Researcher: The target is a thioredoxin domain-containing protein from Bacteroidota, and the starting design is a 94-residue minibinder.

Target sequence: MQPKTEKITVKSLDGNTLNLMDIYRGKPLLILFFNIHCLGCVGRAIPLAYDYLQEFKDLNVVAIHTTFGKEMISKDDILNLFTMKELPFPIYFDIEKTNYETFECEGTPHWILLDKEGNPTRSIFGSQDGSQTRLIYALEELTRESE

Starting design: RLNRKIERNARAYERLERELAEAGRRSPELRRKGEKLMRRLGDGEPAAEVMRDFSEEVDDKRVILAAARILFEAAIMPPEEMEILQEIIEEAAQ

Backbone model:
């Protein structure tokens, strides 16, 4: 596993730079790396992330959009993914793929689970049933212990 | 709600997987091409580029048409990619 996470610097949809660890230190955090043109992301991973947020009461969920080419993705491009233009969970832009590379993502969708100490306990590429079963077990373990 | 667009995309993803799996039962080569298509889409490559390559590598116009229509119905691509998908649909339908 990667070393304890000290900093996750991202851009908000409004263009503000922030560190997610200032918000989520001490809390379980599920991070979904995605791209808006990826059908596996918007058609499967985002719905799954929303289900996990609903199912696991103390879990925090965020998504980080990663761009792979020359595309420029705006706030409106992100909001247009959703019928009411309301986010199901906080969504951020990566900065020059920095977090994608730091967490050694294999593509999109990619899932990183941080415990409340900031340790990466799971790193999972894709949304296949086998990998999601492992993610669910880790989520149960983390949230059960906080009961 | 949030669910209407997401549900549409989830159904499109499942239909595409099923369509390519069924086509792959007819041919090991078509199975390999369909699996490659799904991997490239899952890695976030532009759908128009992925579908154009698929349409050039596969002789089965019915599979090309079915896959391109599913992607077009998902409607998550930028306008220029949607135009290319429509061209592929028109070409495969002739």
């Amino acid at each position: 596993m990667q070393p304890k996470t000290e900093k996750i610097t991202v851009k908000s949809l409004d263009g503000n730079t922030l560190n997610l660890m200032d918000i989520y230190r001490g809390k379980p955090l599920l991070i979904l790396f995605f791209n808006i043109h990826c059908l596996g992301c918007v058609g499967r991973a985002i719905p799954l992330a929303y289900d996990y947020l609903q199912e696991f009461k103390d879990l925090n969920v965020v998504a980080i959009h990663t761009t792979f080419g020359k595309e420029m993705i705006s706030k409106d491009d992100i909001l247009n993914l959703f019928t009411m233009k309301e986010l199901p969970f906080p969504i951020y832009f990566d900065i020059e793929k920095t977090n994608y590379e730091t967490f050694e993502c294999e593509g999109t969708p990619h899932w990183i689970l941080l415990d409340k100490e900031g340790n990466p306990t799971r790193s999972i590429f894709g949304s296949q049933d086998g990998s999601q079963t492992r993610l669910i077990y880790a989520l149960e373990e983390l949230t059960r212990e906080s009961e | 709600r949030l669910n209407r667009k997401i549900e549409r995309n989830a159904r499109a993803y499942e239909r595409l997987e099923r369509e390519l799996a069924e086509a792959g039962r007819r041919s090991p080569e078509l199975r390999r091409k369909g699996e490659k298509l799904m991997r490239r889409l899952g890695d976030g490559e532009p759908a128009a580029e992925v579908m154009r390559d698929f349409s050039e590598e596969v002789d089965d116009k019915r599979v090309i048409l079915a896959a391109a229509r599913i992607l077009f119905e998902a409607a998550i691509m930028p306008p220029e990619e949607m135009e290319i998908l429509q061209e592929i649909i028109e070409e495969a339908a002739q």

How does the binder sit?

Modeller: Its first helix lies along a largely nonpolar patch. Binder I6 meets target P47 and F82, N9 meets V42, and Y13 rests against L39 and R44, while K5 hydrogen-bonds to the target's N80 backbone. From the binder's loops, L2 reaches target Y50 and P88, D43 touches F125, and I76 and P78 lie against H37. All structures and binding effects here come from computation, not measurement.

Researcher: What does N9->I do in the first helix?

Modeller: It comes out ahead in the prediction. Asparagine touches target V42, whereas isoleucine covers both V42 and G43. A branched hydrocarbon probably suits the valine and the open surface over the glycine better than a polar amide does. This variant becomes the working design.

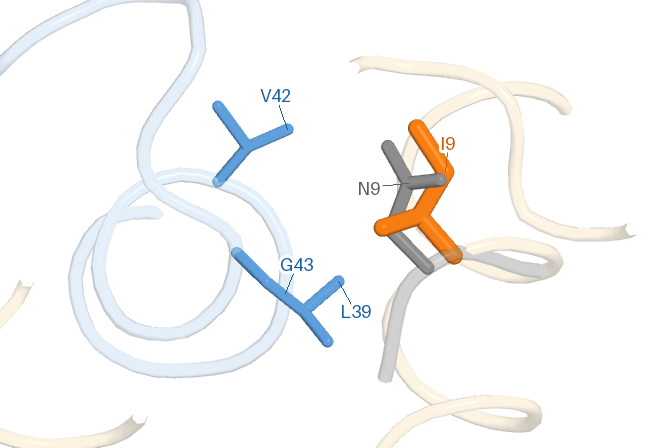
Binder N9->I beside target L39, V42 and G43, with the old side chain gray, the new one orange and target residues blue. Throughout, dashed lines are the polar contacts of just the one model drawn; a bond that most other predictions lack is treated as absent in the text.

Researcher: And L2->R, in the loop before that helix?

Modeller: Predicted binding is essentially unchanged. Leucine's contacts with target P47 and Y50 give way to a hydrogen bond from the arginine's backbone to target T83, which binder N3 stops touching. The gains and losses may cancel, and the working design keeps L2.

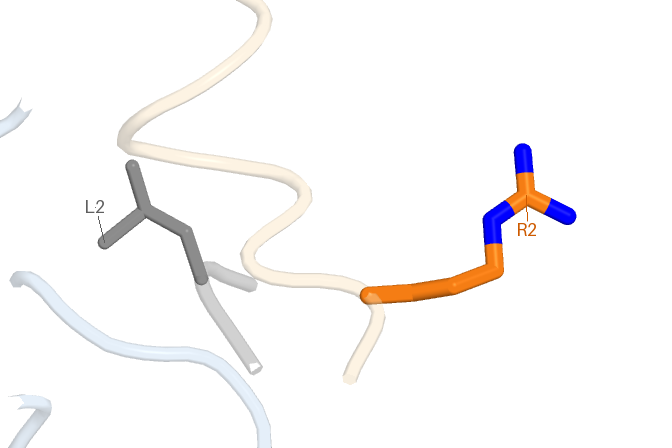
Binder L2->R, with the old binder laid onto the new pose.

Researcher: What about a charge at position 9, with I9->D?

Modeller: That is predicted to be severely damaging. Isoleucine covers target V42 and G43, but with aspartate the binder has no reliable placement. Burying a carboxylate against that nonpolar surface would probably cost its hydration with little in return. I9 stays.

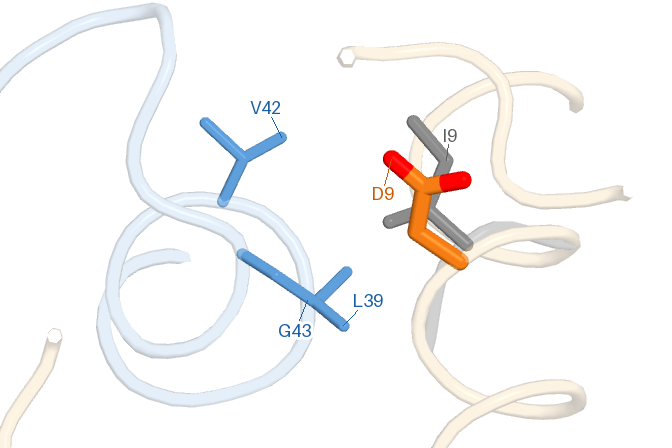
Binder I9->D with target L39, V42 and G43.

Researcher: How do K5->I and I6->L fare together?

Modeller: They come out far behind in the prediction. Isoleucine at 5 still touches target L81 but cannot supply lysine's hydrogen bond to the N80 backbone. Leucine at 6 keeps target F82 while exchanging P47 and L81 for V42. Either the missing bond or the altered shape could be responsible, and neither replacement is kept.

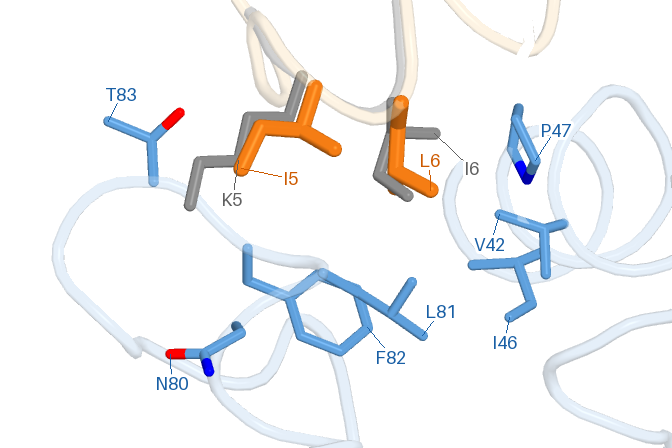
Binder K5->I and I6->L among target V42, P47, N80, L81 and F82.

Researcher: Take N3->L in the opening loop, with E19->R in the first helix.

Modeller: Predicted binding is reduced. Asparagine lies against target F82 and T83, while leucine meets Y50, F82 and P88. The loop rearranges, with binder L2 leaving target P47 for E86, and the R1 and L2 backbones bonding to target T83. Position 19 has no lasting target contact either way, though reversing its charge could affect the helix. The contacts give no clear cause, and the pair is dropped.

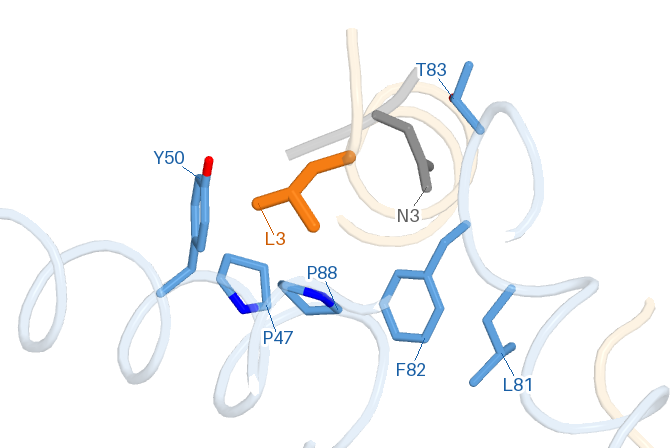
Binder N3->L near target Y50, F82, T83 and P88.

Researcher: What happens with Y13->Q and D43->H?

Modeller: The pair is predicted to impair binding greatly. In the working design, Y13 spreads over target L39, G40 and R44, and D43 meets target F125. The variant has no dependable pose. Losing the broad aromatic ring is a plausible cause, but the histidine may contribute too. Both are set aside.

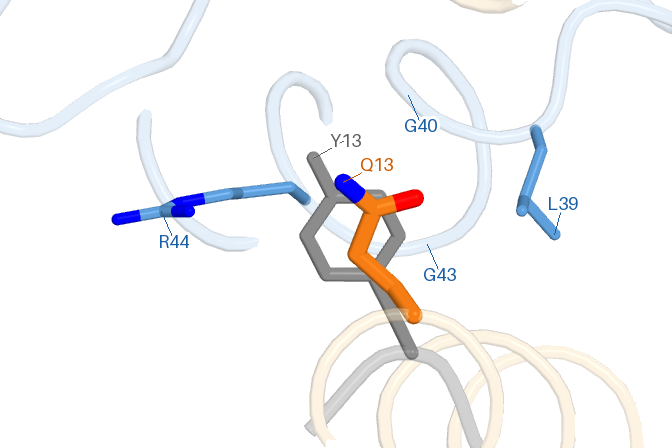
Binder Y13->Q with target L39, G40, G43 and R44.

Researcher: And I76->M, in the loop beside target H37?

Modeller: It comes out behind in the prediction. Isoleucine touches target H37, L39 and V42. Methionine keeps those and adds C38, while binder L41 gains a backbone hydrogen bond with target G40. The added contacts don't explain the result, though a flexible methionine may cost more to hold in place. I76 remains.

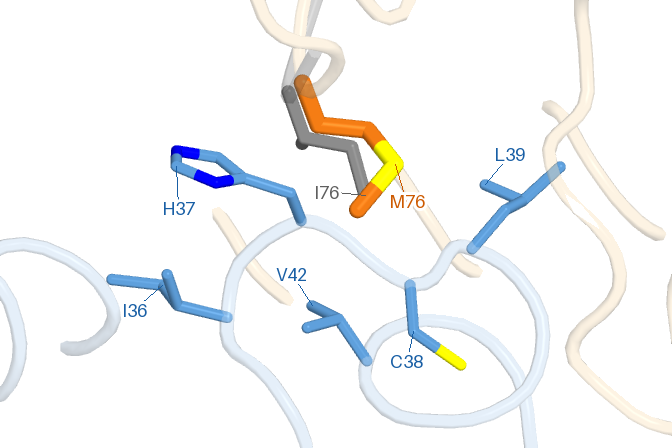
Binder I76->M beside target H37, C38, L39 and V42.

Researcher: Suppose L2->R is combined with I6->F.

Modeller: Predicted binding is sharply reduced. Arginine gives up target P47 and Y50 and only grazes E86. Phenylalanine retains target P47 and F82 but loses L81, and binder N3 comes away from target F82 and T83. Since L2->R alone is tolerated, I suspect the ring fits poorly at 6, at least alongside R2. Neither is carried forward.

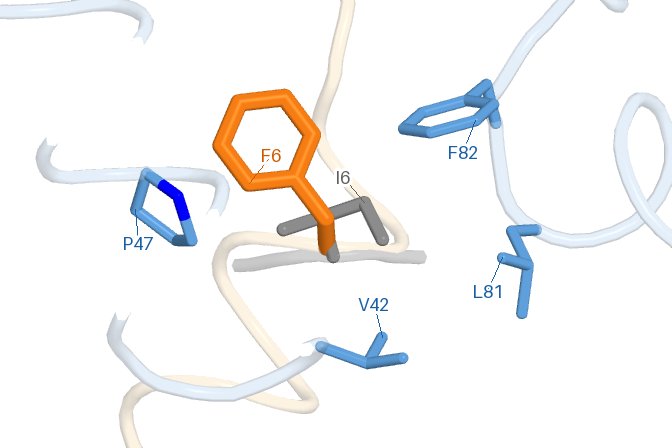
Binder I6->F among target V42, P47, L81 and F82.

Researcher: What of N3->R with L41->Y, in the second helix?

Modeller: This variant is predicted to be highly damaging. Beforehand, N3 rests on target F82 and T83, and L41 just brushes target L39 and G40. Afterwards the binder cannot be placed with confidence. Either larger side chain might crowd the interface, but their effects can't be separated. The working design stands.

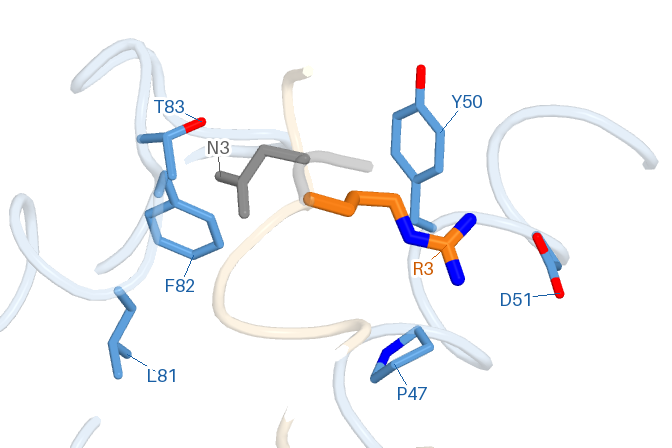
Binder N3->R near target Y50, D51, F82 and T83.

Researcher: How about K5->R with L71->M, in the fourth helix?

Modeller: Together they are predicted to improve binding. Arginine, like lysine, bonds to the target's N80 backbone and lies against L81. Methionine, like leucine, only skims target L39. Elsewhere, binder Y13 gains target G43, and the I76 backbone bonds to target H37. That may reflect better seating, though neither replacement can take the credit alone. Both enter the working design.

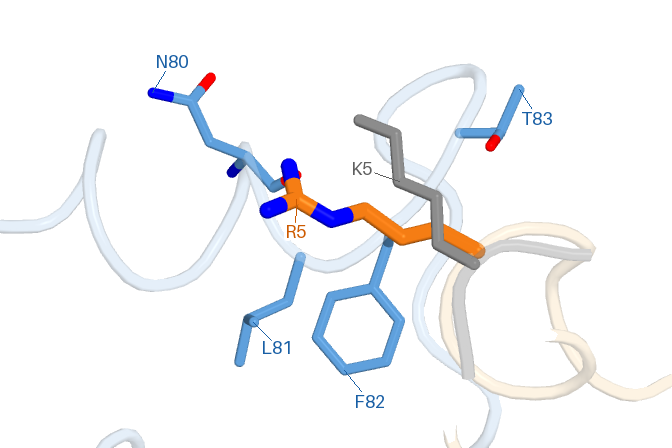
Binder K5->R beside target N80, L81, F82 and T83.

Researcher: From there, what do R5->K and I9->A do?

Modeller: They come out behind in the prediction. Lysine keeps target L81 but here lacks the bond to N80. Alanine still touches target V42, with less nonpolar surface to offer than isoleucine. Both could contribute, despite a new hydrogen bond from binder N3 to the target's F82 backbone. R5 and I9 stay.

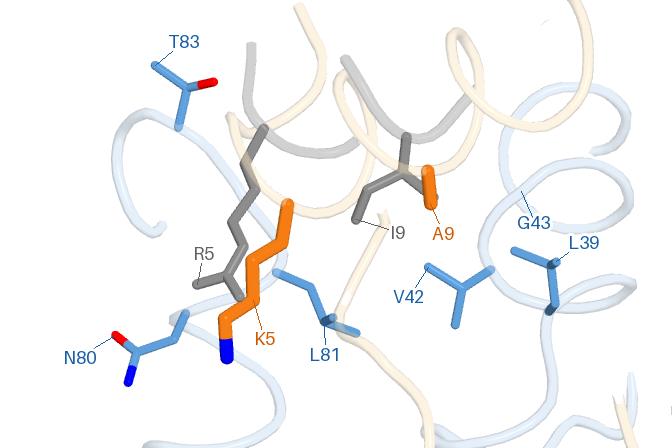
Binder R5->K and I9->A with target V42, G43, N80 and L81.

Researcher: And I9->A paired with the loop replacement M77->Y?

Modeller: Predicted binding is reduced. Position 9 keeps target V42, and tyrosine lightly touches target H37 and L39, where methionine brushes only H37. The backbone of binder G42 switches its hydrogen bonding from target S127 to T108, while binder I76 loses target V42 and R1 loses its bond to target Y50. Thinner cover over V42 may be the cost. The pair is not kept.

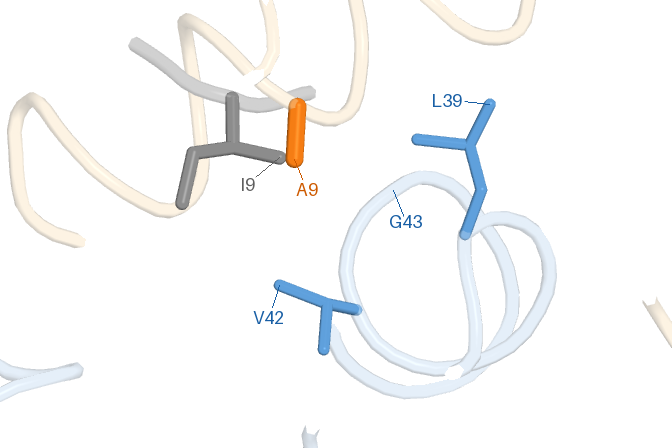
Binder I9->A beside target L39, V42 and G43.

Researcher: What if I9->A comes with D43->S instead?

Modeller: That combination is predicted to impair binding severely. Alanine still meets target V42, and serine, like aspartate, meets target F125. Binder G42 loses its backbone bond with target S127, this time without gaining T108, although N3 gains a bond to the target's L81 backbone. Loosening separate parts of the interface at once might explain the drop. Neither is adopted.

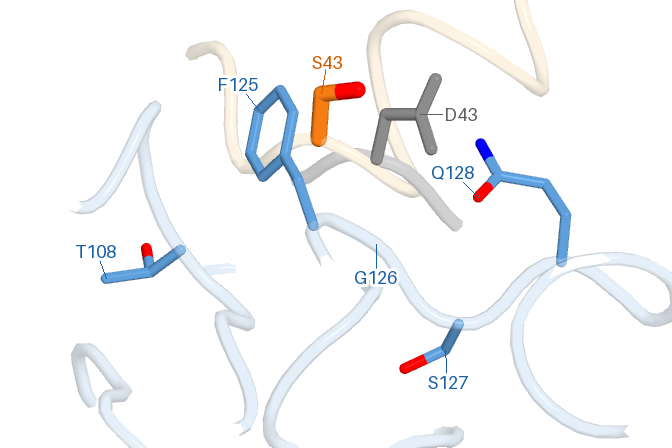
Binder D43->S near target T108, F125, G126 and S127.

Researcher: What does I9->A do alone?

Modeller: It is predicted to be damaging. Contact with target V42 persists, so the likely loss is the amount of nonpolar surface buried. The drop is smaller than with D43->S alongside, suggesting that serine adds a cost in that setting. The working design keeps isoleucine.

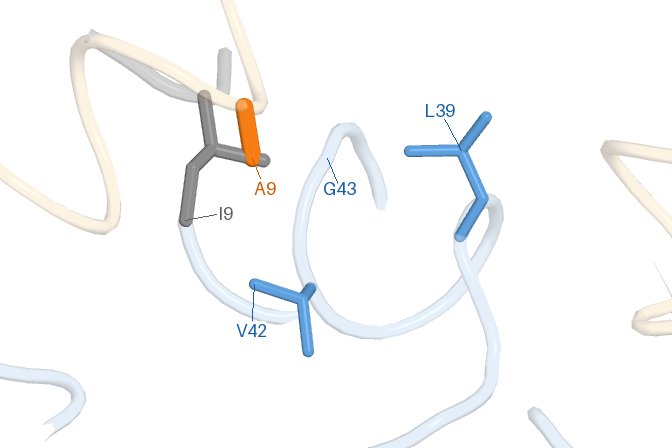
Binder I9->A with target L39, V42 and G43.

Researcher: Consider A10->L in the first helix and A47->Q in the third.

Modeller: Predicted binding is greatly reduced. Binder A10 sits just within reach of target G43 and P47, and A47 grazes target L39. With the larger residues, no trustworthy pose emerges. There may be too little room, especially where the first helix passes the target's glycine, but neither replacement is isolated. Both alanines stay.

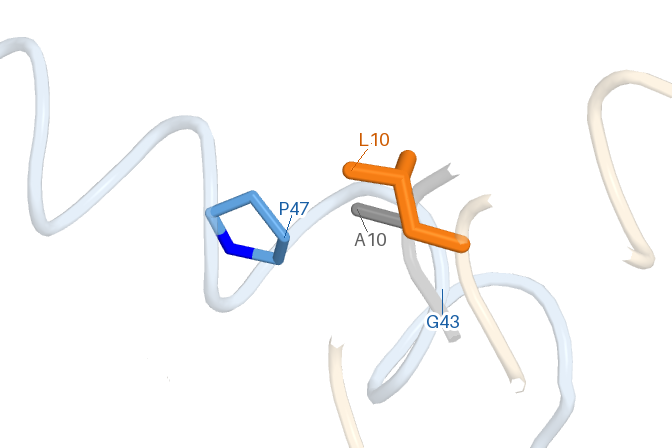
Binder A10->L facing target G43 and P47.

Researcher: How does D43->S fare with M77->Y?

Modeller: The pair comes out ahead in the prediction. Position 43 leaves target F125 and lightly touches F68, while Y77 brushes target L39 as well as H37. Binder G42 trades its backbone bond with target S127 for T108, A10 settles against target G43, and E17 forms a salt bridge with target R44. Binder Y13 loses target G43, and I76 loses its bond to target H37.

Both replacements also appear in variants that fall behind, but those carry I9->A. The T108 bond appears in both variants with Y77, so tyrosine may favor a seating that suits serine, though neither is seen alone. Both join the working design.

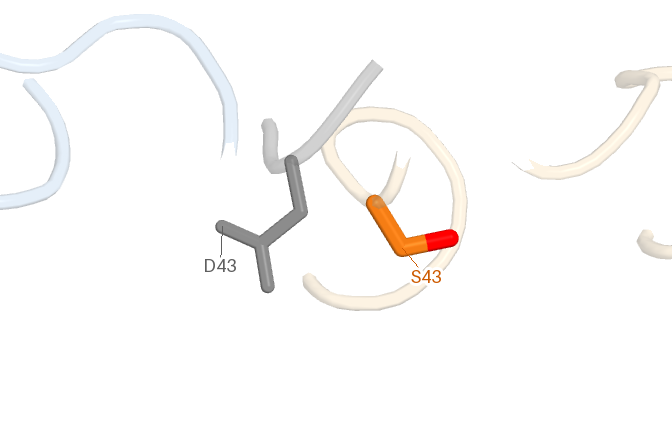
Binder D43->S, with the old binder superimposed on the new pose.

Researcher: And R4->K with E14->I, both in the first helix?

Modeller: They are predicted to impair binding. R4 and E14 make only glancing contact with target T83 and R44 respectively, and their replacements hold no lasting contact. Binder N3 gains a hydrogen bond to target T83, but the salt bridge from E17 to target R44 disappears. Weaker charge pairing around R44 may matter, though I can't assign the loss to either replacement. Neither is kept.

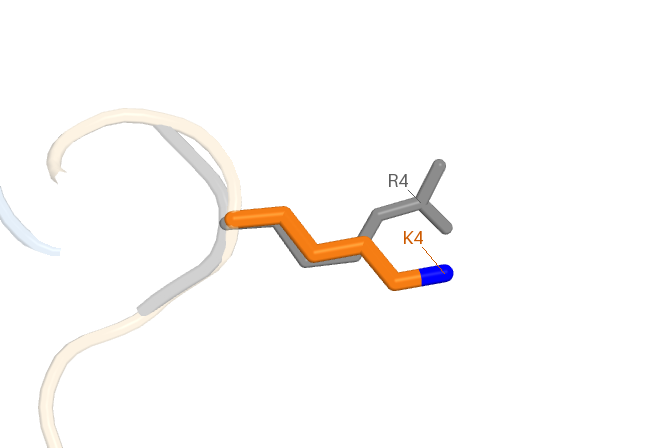
Binder R4->K in close-up.

Researcher: Which design is best overall?

Modeller: The one carrying K5->R, N9->I, D43->S, L71->M and M77->Y. It comes out far ahead of the start in the prediction, with a confidently modelled interface.

Final design: RLNRRIERIARAYERLERELAEAGRRSPELRRKGEKLMRRLGSGEPAAEVMRDFSEEVDDKRVILAAARIMFEAAIYPPEEMEILQEIIEEAAQ

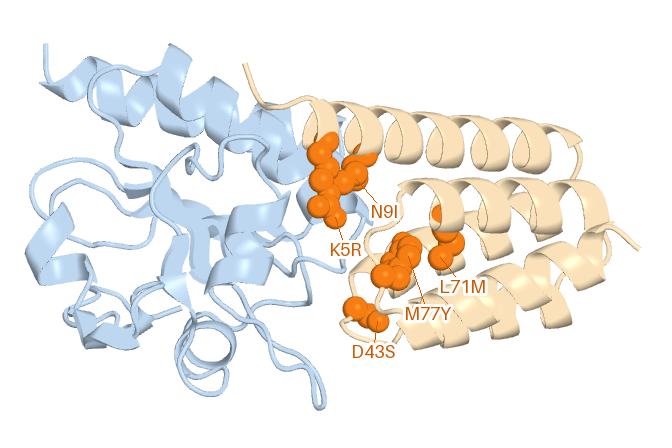
The whole final complex, with the target pale blue, the binder pale orange and side chains that differ from the start as orange spheres.

Researcher: So what does this target want from a binder?

Modeller: The predictions favor a closely fitted, mostly nonpolar helix face over target L39, V42, G43, P47, L81 and F82. The clearest preference is at binder position 9, where isoleucine beats asparagine, alanine and especially aspartate. In the loop against target H37 and L39, isoleucine at 76 is preferred to methionine, with P78 alongside.

Paired replacements suggest, less firmly, isoleucine at 6, a small residue at 10 and an aromatic ring at 13. Around that core, the favored design has polar anchors: binder N3 and R5 bond to the target backbone at L81 and N80, E17 pairs with target R44, and the G42 backbone bonds to target T108. Binder position 2 tolerates arginine, while R5 with M71, and S43 with Y77, are supported only as pairs.

The predictions argue against a negative charge or a tiny side chain at 9, and probably against extra bulk at 3, 6 or 10. Extra contacts alone do not ensure better predicted binding.